Engineer: A glutamate sits among the mostly hydrophobic side chains of this site on LolA, the outer membrane lipoprotein carrier protein from Fokinia.

The target sequence is: MQFVMQSINATNSIKADFVEYIGNSTGKGVITWLKPANVKMEYHSPKKILLLSQDADVMLHYDFELKEASYVPIRNTALLKIISGNVVDLRKQLHMKRCNVDKNVTSLWLSGIIMGKEIEDYEHTEIKVEFQSTEQSTILSIRRIVVYKFGKIHSLLALSDVKLNRGVRKSDFHFKDPTFYGANDE

The starting minibinder, 68 residues long, is: MFFFDDDGGNSFVLLVLLIVLFSSIRYYFTKGEIKTDRSEMREDLKKEGGLSDEEIDDYFEFNDFIDD

Backbone model:
């Protein structure tokens, strides 16, 4: 138990390859995170797409084929309202279950607090976060995130080549729109 | 605007929720043109996802059920 919380508290940045499964779709790319709320997901499959947020308020979606930027307000989504609203202590909402028999994988379950404003919309949703020990680090490394609905796997994201606390800076989350480079006419 | 008084646990919960949300948004933007071969997806889910064949069957059955 203490190792999971120590590892979480000691992790300030993550960069990793990921594979994502949702619906009948597989996504692949690189995820970059810097505490507290800088997240960038750079998909190279099935399309070249950038998802970027610096503040958990607005997310940029950029489609490189269409050269289109969409700014999606995410603060008021059901998932994030719990975090931004009147949630005083998120640790009371964590239901941590230790897999005492699995020495290689430690699981942390998230439930209850991610049931948005309508319980029916998120009823029976649970998120399992798996951690593994590595030979190169004294802290546990996130391995995979699994979303369950009604006890069945709804979606899954697996990380590989995980780098913790290495070379991630705030400037890595700056988006340079390719169409803004020196306008030729002006 | 998001400030947590203990930045370790709260920042991590936020990260997990953002990842789940980003996956859903990506799927929303690409679901009209996505075609993944289920046999390839099964091998990936087994090797990368760590799922058994039974769990993968359940995953596909559940997604077929909710997709219509």
């Amino acid at each position: 138990m203490q190792f999971v919380m120590q590892s979480i508290n000691a992790t300030n940045s993550i960069k990793a390859d990921f594979v994502e499964y949702i619906g009948n779709s597989t996504g692949k790319g690189v995820i970059t995170w810097l505490k507290p709320a800088n997240v960038k997901m750079e998909y190279h499959s099935p399309k070249k797409i950038l998802l970027l947020s610096q503040d958990a308020d607005v997310m940029l979606h950029y489609d490189f084929e269409l050269k289109e930027a969409s700014y999606v307000p995410i603060r008021n989504t059901a998932l994030l309202k719990i975090i931004s609203g009147n949630v005083v202590d998120l640790r009371k909402q964590l239901h941590m279950k230790r897999c005492n028999v699995d020495k290689n994988v430690t699981s942390l379950w998230l439930s209850g607090i991610i049931m948005g404003k309508e319980i029916e919309d998120y009823e029976h949703t649970e998120i399992k976060v798996e951690f593994q020990s590595t030979e190169q680090s004294t802290i546990l490394s996130i391995r995979r995130i699994v979303v369950y609905k009604f006890g069945k796997i709804h979606s899954l994201l697996a990380l590989s080549d995980v780098k913790l606390n290495r070379g991630v800076r705030k400037s890595d989350f700056h988006f340079k729109d390719p169409t803004f480079y020196g306008a030729n006419d002006e | 605007m998001f400030f947590f008084d203990d930045d370790g646990g709260n920042s991590f919960v936020l990260l997990v929720l953002l990842i789940v949300l980003f996956s859903s948004i990506r799927y929303y933007f690409t679901k009209g043109e996505i075609k993944t071969d289920r046999s390839e997806m099964r091998e990936d889910l087994k090797k990368e996802g760590g799922l058994s064949d039974e769990e993968i069957d359940d995953y596909f059955e559940f997604n077929d059920f909710i997709d219509d």

Analyst: All structures and outcomes here are computed rather than measured, so real binding may differ. Each round is compared with the parent, the best design so far.

Engineer: What does Arg26Tyr do in the binder's first helix?

Analyst: It ranks about level with the parent. Arginine forms a salt bridge with target Glu20 and a hydrogen bond with Ser25. Tyrosine gives these up, keeps Tyr43 and adds packing against Gly27 and Ile49, which may compensate.

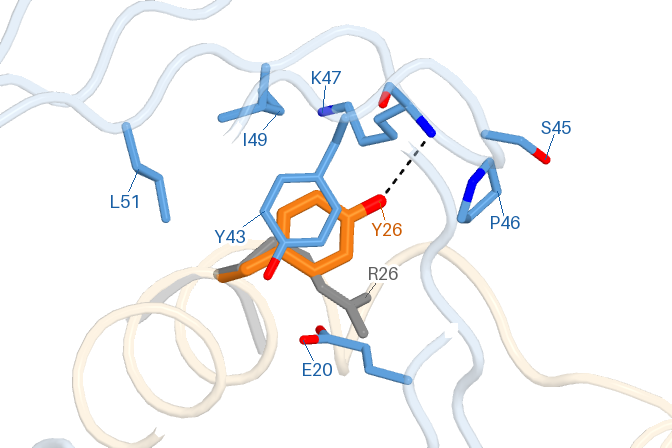
Arg26Tyr, with the old side chain gray, the new one orange, and target residues including Glu20, Tyr43 and Ile49 blue. These views use one predicted model apiece and draw its polar contacts as dashes; some don't hold up in repeat predictions, and the text doesn't count them.

Engineer: And Tyr27Phe, next door?

Analyst: Predicted binding is essentially unchanged. Both rings rest on target Ile22, Gly23 and Ser25, so the hydroxyl seems dispensable.

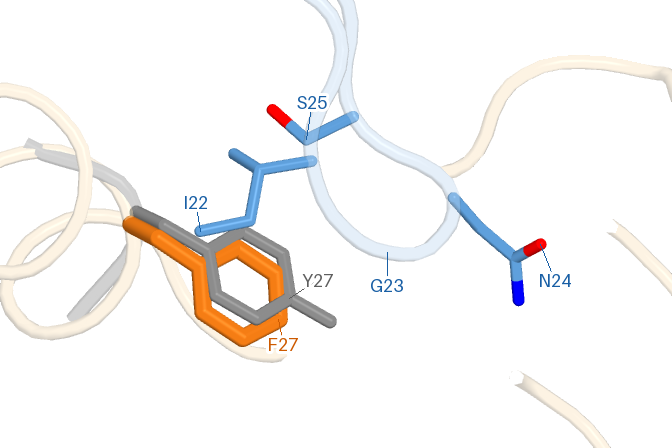
Tyr27Phe beside target Ile22, Gly23 and Ser25.

Engineer: What about Phe2Glu, in the N-terminal loop?

Analyst: It makes little difference to the ranking. Phenylalanine lies against target Ile83 and Ser84, while glutamate finds no lasting partner, suggesting that this packing contributes little.

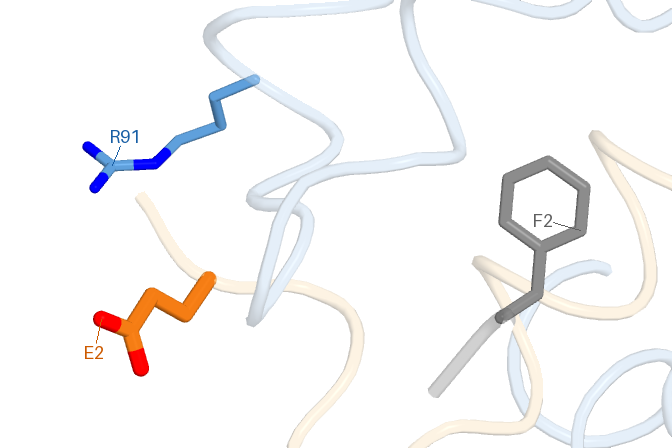
Phe2Glu near target Arg91, with the old binder overlaid on the new pose.

Engineer: Asp6Asn, in the same loop?

Analyst: That is expected to be neutral. Neither side chain holds a steady contact with the target.

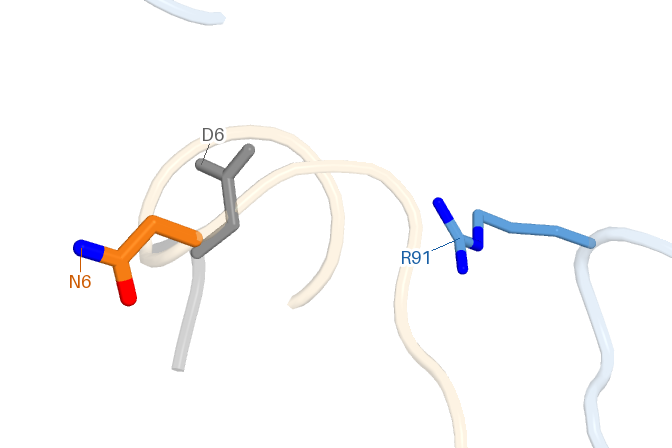
Asp6Asn near target Arg91.

Engineer: How does Asn10Lys fare, just before the first helix?

Analyst: It roughly ties with the parent. Asparagine's contact with target Leu90 disappears, and lysine settles on nothing in its place.

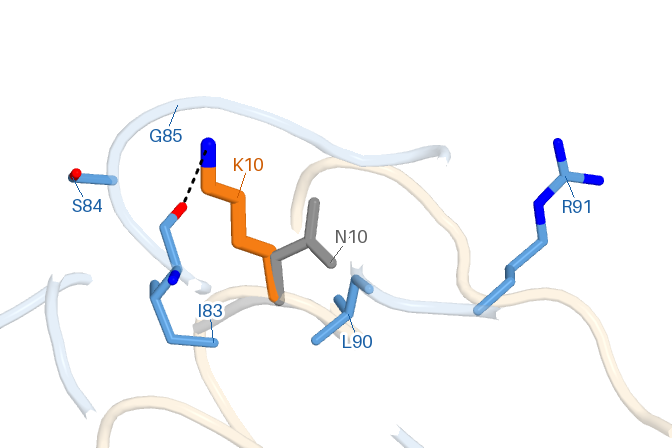
Asn10Lys with target Ile83, Leu90 and Arg91.

Engineer: What happens with Met41Arg, in the second helix?

Analyst: Predicted binding is weaker. Methionine lies against target Tyr21 and Asn24. Arginine keeps Asn24 and hydrogen-bonds to the Gly23 backbone, but leaves Tyr21. The binder's Thr36 and Arg38 also lose hydrogen bonds, so the cost may combine lost ring packing with disturbed neighbours.

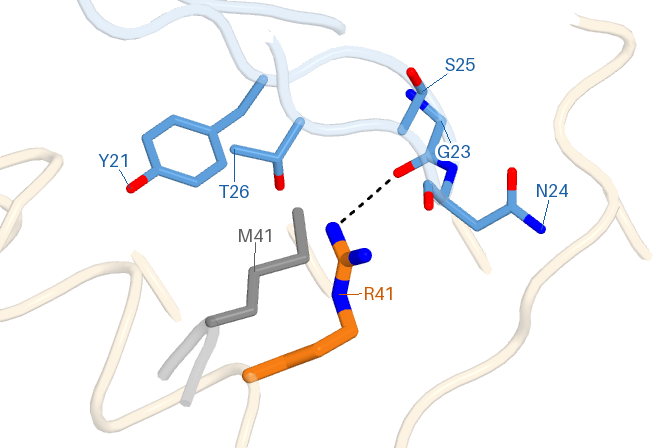
Met41Arg among target Tyr21, Gly23 and Asn24.

Engineer: Ser24Glu, back in the first helix?

Analyst: By the score, it is comparable. Serine only grazes target Ile22, whereas glutamate hydrogen-bonds to Tyr122. A new bond need not pay, perhaps because it replaces bonds to water.

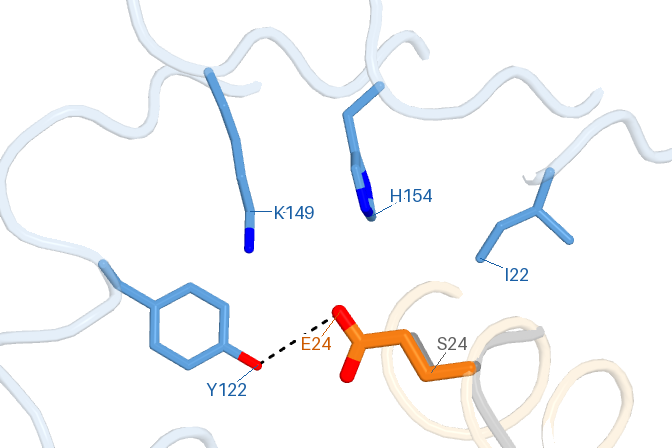
Ser24Glu with target Ile22 and Tyr122.

Engineer: And Ile34Phe, at that helix's end?

Analyst: It ranks higher and becomes the parent. Isoleucine has no stable contact, but phenylalanine nestles against target Gly27, Tyr43, Pro46, Lys47 and Ile49, and its backbone hydrogen-bonds to that of Thr26. The larger ring probably fills a patch that isoleucine cannot reach, steadying the backbone against the strand.

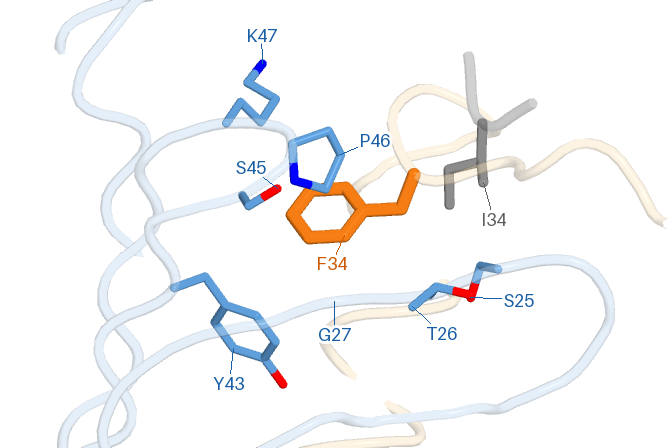
Ile34Phe with target Thr26, Gly27, Tyr43, Pro46 and Lys47.

Engineer: What does Ile19Trp do, midway along the first helix?

Analyst: The ranking hardly moves. Both residues touch target Ile31 and Ile145, and tryptophan also reaches Leu159. There seems to be room for bulk but no reward for it.

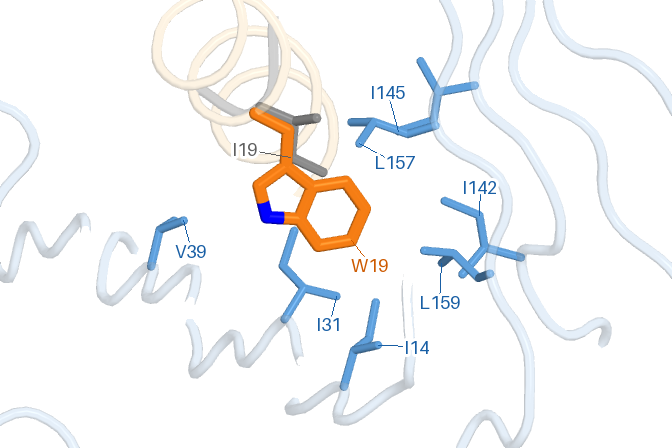
Ile19Trp among target Ile31, Ile145 and Leu159.

Engineer: Leu15Phe, one turn earlier?

Analyst: Predicted binding stays about the same, so the parent stands. Leucine touches target Trp33, and phenylalanine adds Ile14 and Ile31. However, binder Val16 loses target Leu110 and Ile145, possibly cancelling the gain.

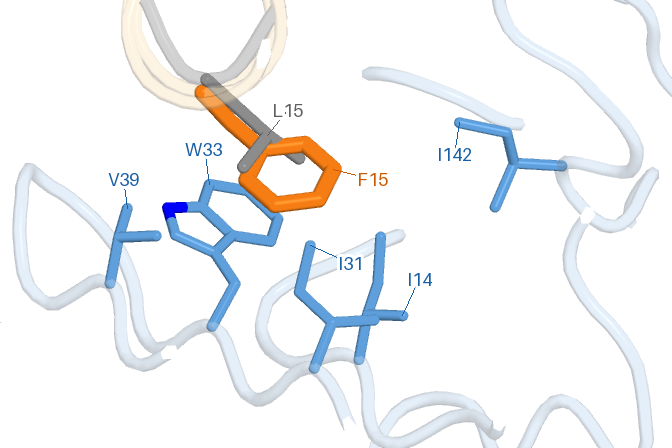
Leu15Phe beside target Ile14, Ile31 and Trp33.

Engineer: What about Ser11Pro+Leu15Phe+Ile19Asp, all in the first helix?

Analyst: The combination is superior by the score and is carried forward. Proline, often comfortable at a helix start, keeps serine's contact with target Lys35 and adds Pro36. Phenylalanine extends from target Trp33 to Ile14, Ile31 and Val39. Aspartate keeps target Ile145 but loses Ile31, and the contacts don't explain how a charge is tolerated in such oily surroundings. Leu15Phe alone is neutral and the others aren't isolated, so no single substitution earns the credit.

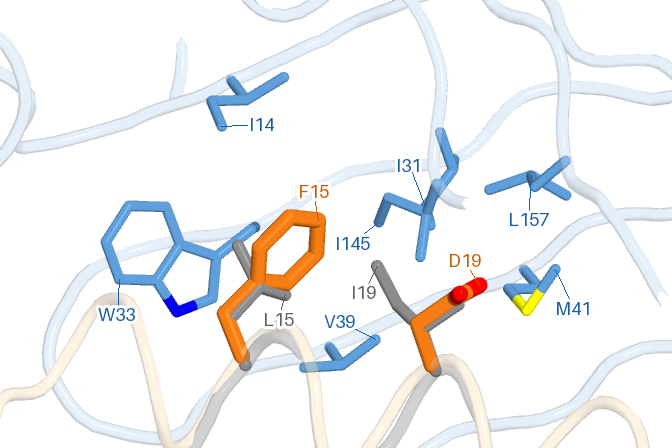
Leu15Phe+Ile19Asp among target Ile14, Ile31, Trp33, Val39 and Ile145.

Engineer: How does Asp6Asn do on this parent?

Analyst: Again it ranks about level. Aspartate merely brushes target Gln93, and asparagine has no consistent partner.

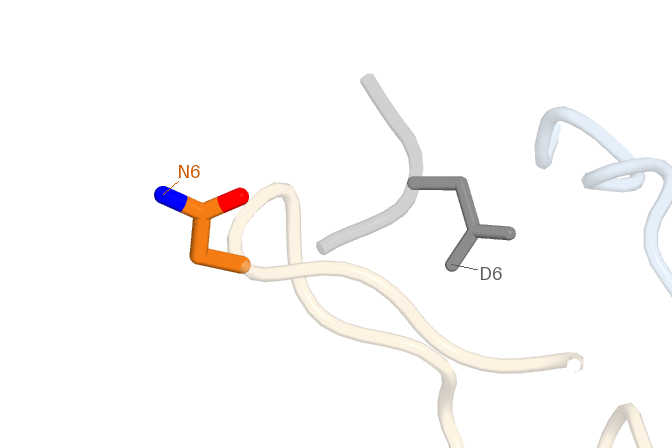
Asp6Asn, with the old binder overlaid on the new pose and no target residue near enough to draw.

Engineer: And Asp44Ser, in the second helix?

Analyst: This is expected to help, and it joins the parent. Serine preserves aspartate's packing and hydrogen bonds with target Tyr21. It gives up the salt bridge to target Lys28, but binder Glu48 takes that over and also meets target Val19. The smaller, neutral residue may let its neighbour settle in.

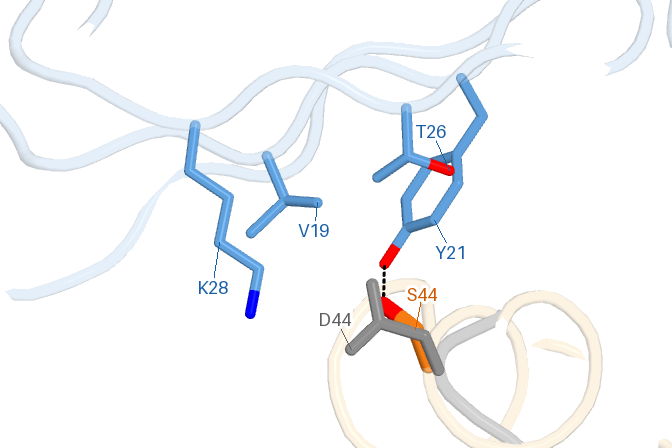
Asp44Ser with target Val19, Tyr21 and Lys28.

Engineer: What comes of Leu45Phe+Tyr59Arg+Phe62Met, across the second and third helices?

Analyst: It ranks far lower. Position 45 still touches target Tyr21. Arginine at 59 keeps the bond to target Gly23, but trades Ile153 for Tyr21, Ile22 and a bond to the His154 backbone. Methionine at 62 retains target Lys152 while losing Lys149 and His154. Lost aromatic packing may matter, though the blame can't be divided.

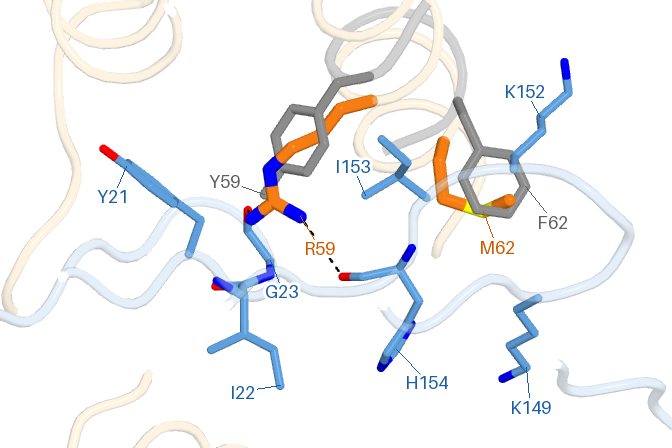
Tyr59Arg+Phe62Met with target Tyr21, Gly23, Lys152, Ile153 and His154.

Engineer: And Leu45Arg by itself?

Analyst: Predicted binding is much weaker. Arginine still meets target Tyr21 and adds hydrogen bonds to Thr26 and the Ser25 backbone. Yet binder Met41 and Gly49 both lose their hold on Tyr21, suggesting that the long, charged side chain disrupts the fit around that ring.

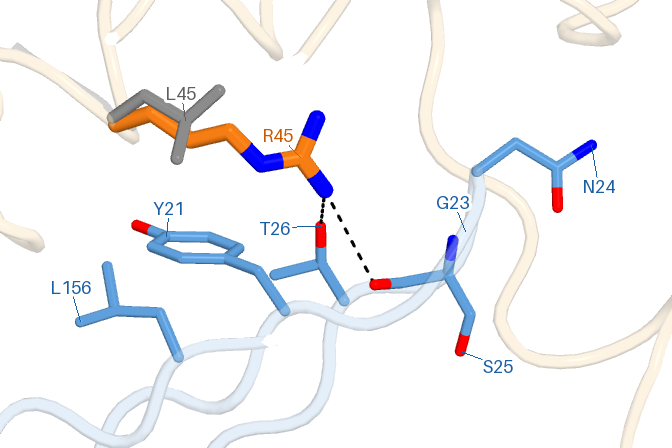
Leu45Arg beside target Tyr21, Ser25 and Thr26.

Engineer: Which design comes out best overall?

Analyst: The one carrying Ser11Pro+Leu15Phe+Ile19Asp+Ile34Phe+Asp44Ser. It ranks far higher than the start, and its interface is predicted with confidence.

Its sequence is: MFFFDDDGGNPFVLFVLLDVLFSSIRYYFTKGEFKTDRSEMRESLKKEGGLSDEEIDDYFEFNDFIDD

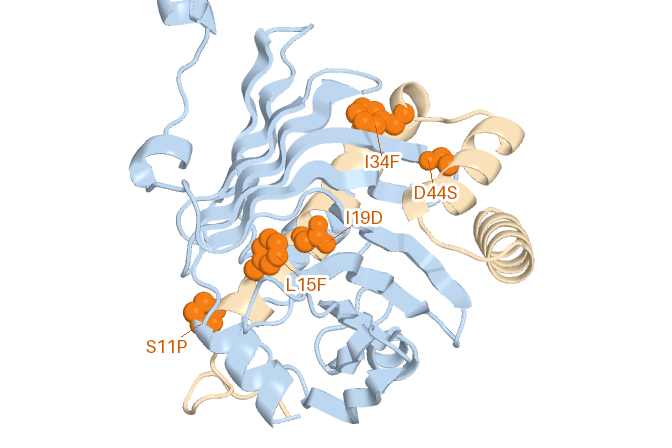
The final complex, with the target pale blue, the binder pale orange and the side chains that differ from the start as orange spheres.

Engineer: So what does this target want from a binder?

Analyst: The predictions favor a long, largely hydrophobic helix, with binder Phe12, Phe15, Val16, Leu18 and Phe22 against the target's sheet, and an aromatic ring at 34 reaching target Tyr43 and Pro46. Binder Ser23 and Arg26 answer the site's glutamate, Glu20, although tyrosine serves about as well at 26. The binder's Pro11, Phe15 and Asp19 are supported only as a set.

Around target Tyr21, the predictions favor uncharged binder side chains: methionine at 41, leucine at 45 and a small serine at 44, with Glu48 pairing with target Lys28. Keeping the binder's aromatic Tyr59 and Phe62 looks prudent, while the N-terminal substitutions offer little. What they argue against is arginine at 41 or 45, where new hydrogen bonds come at the expense of packing around the target's Tyr21.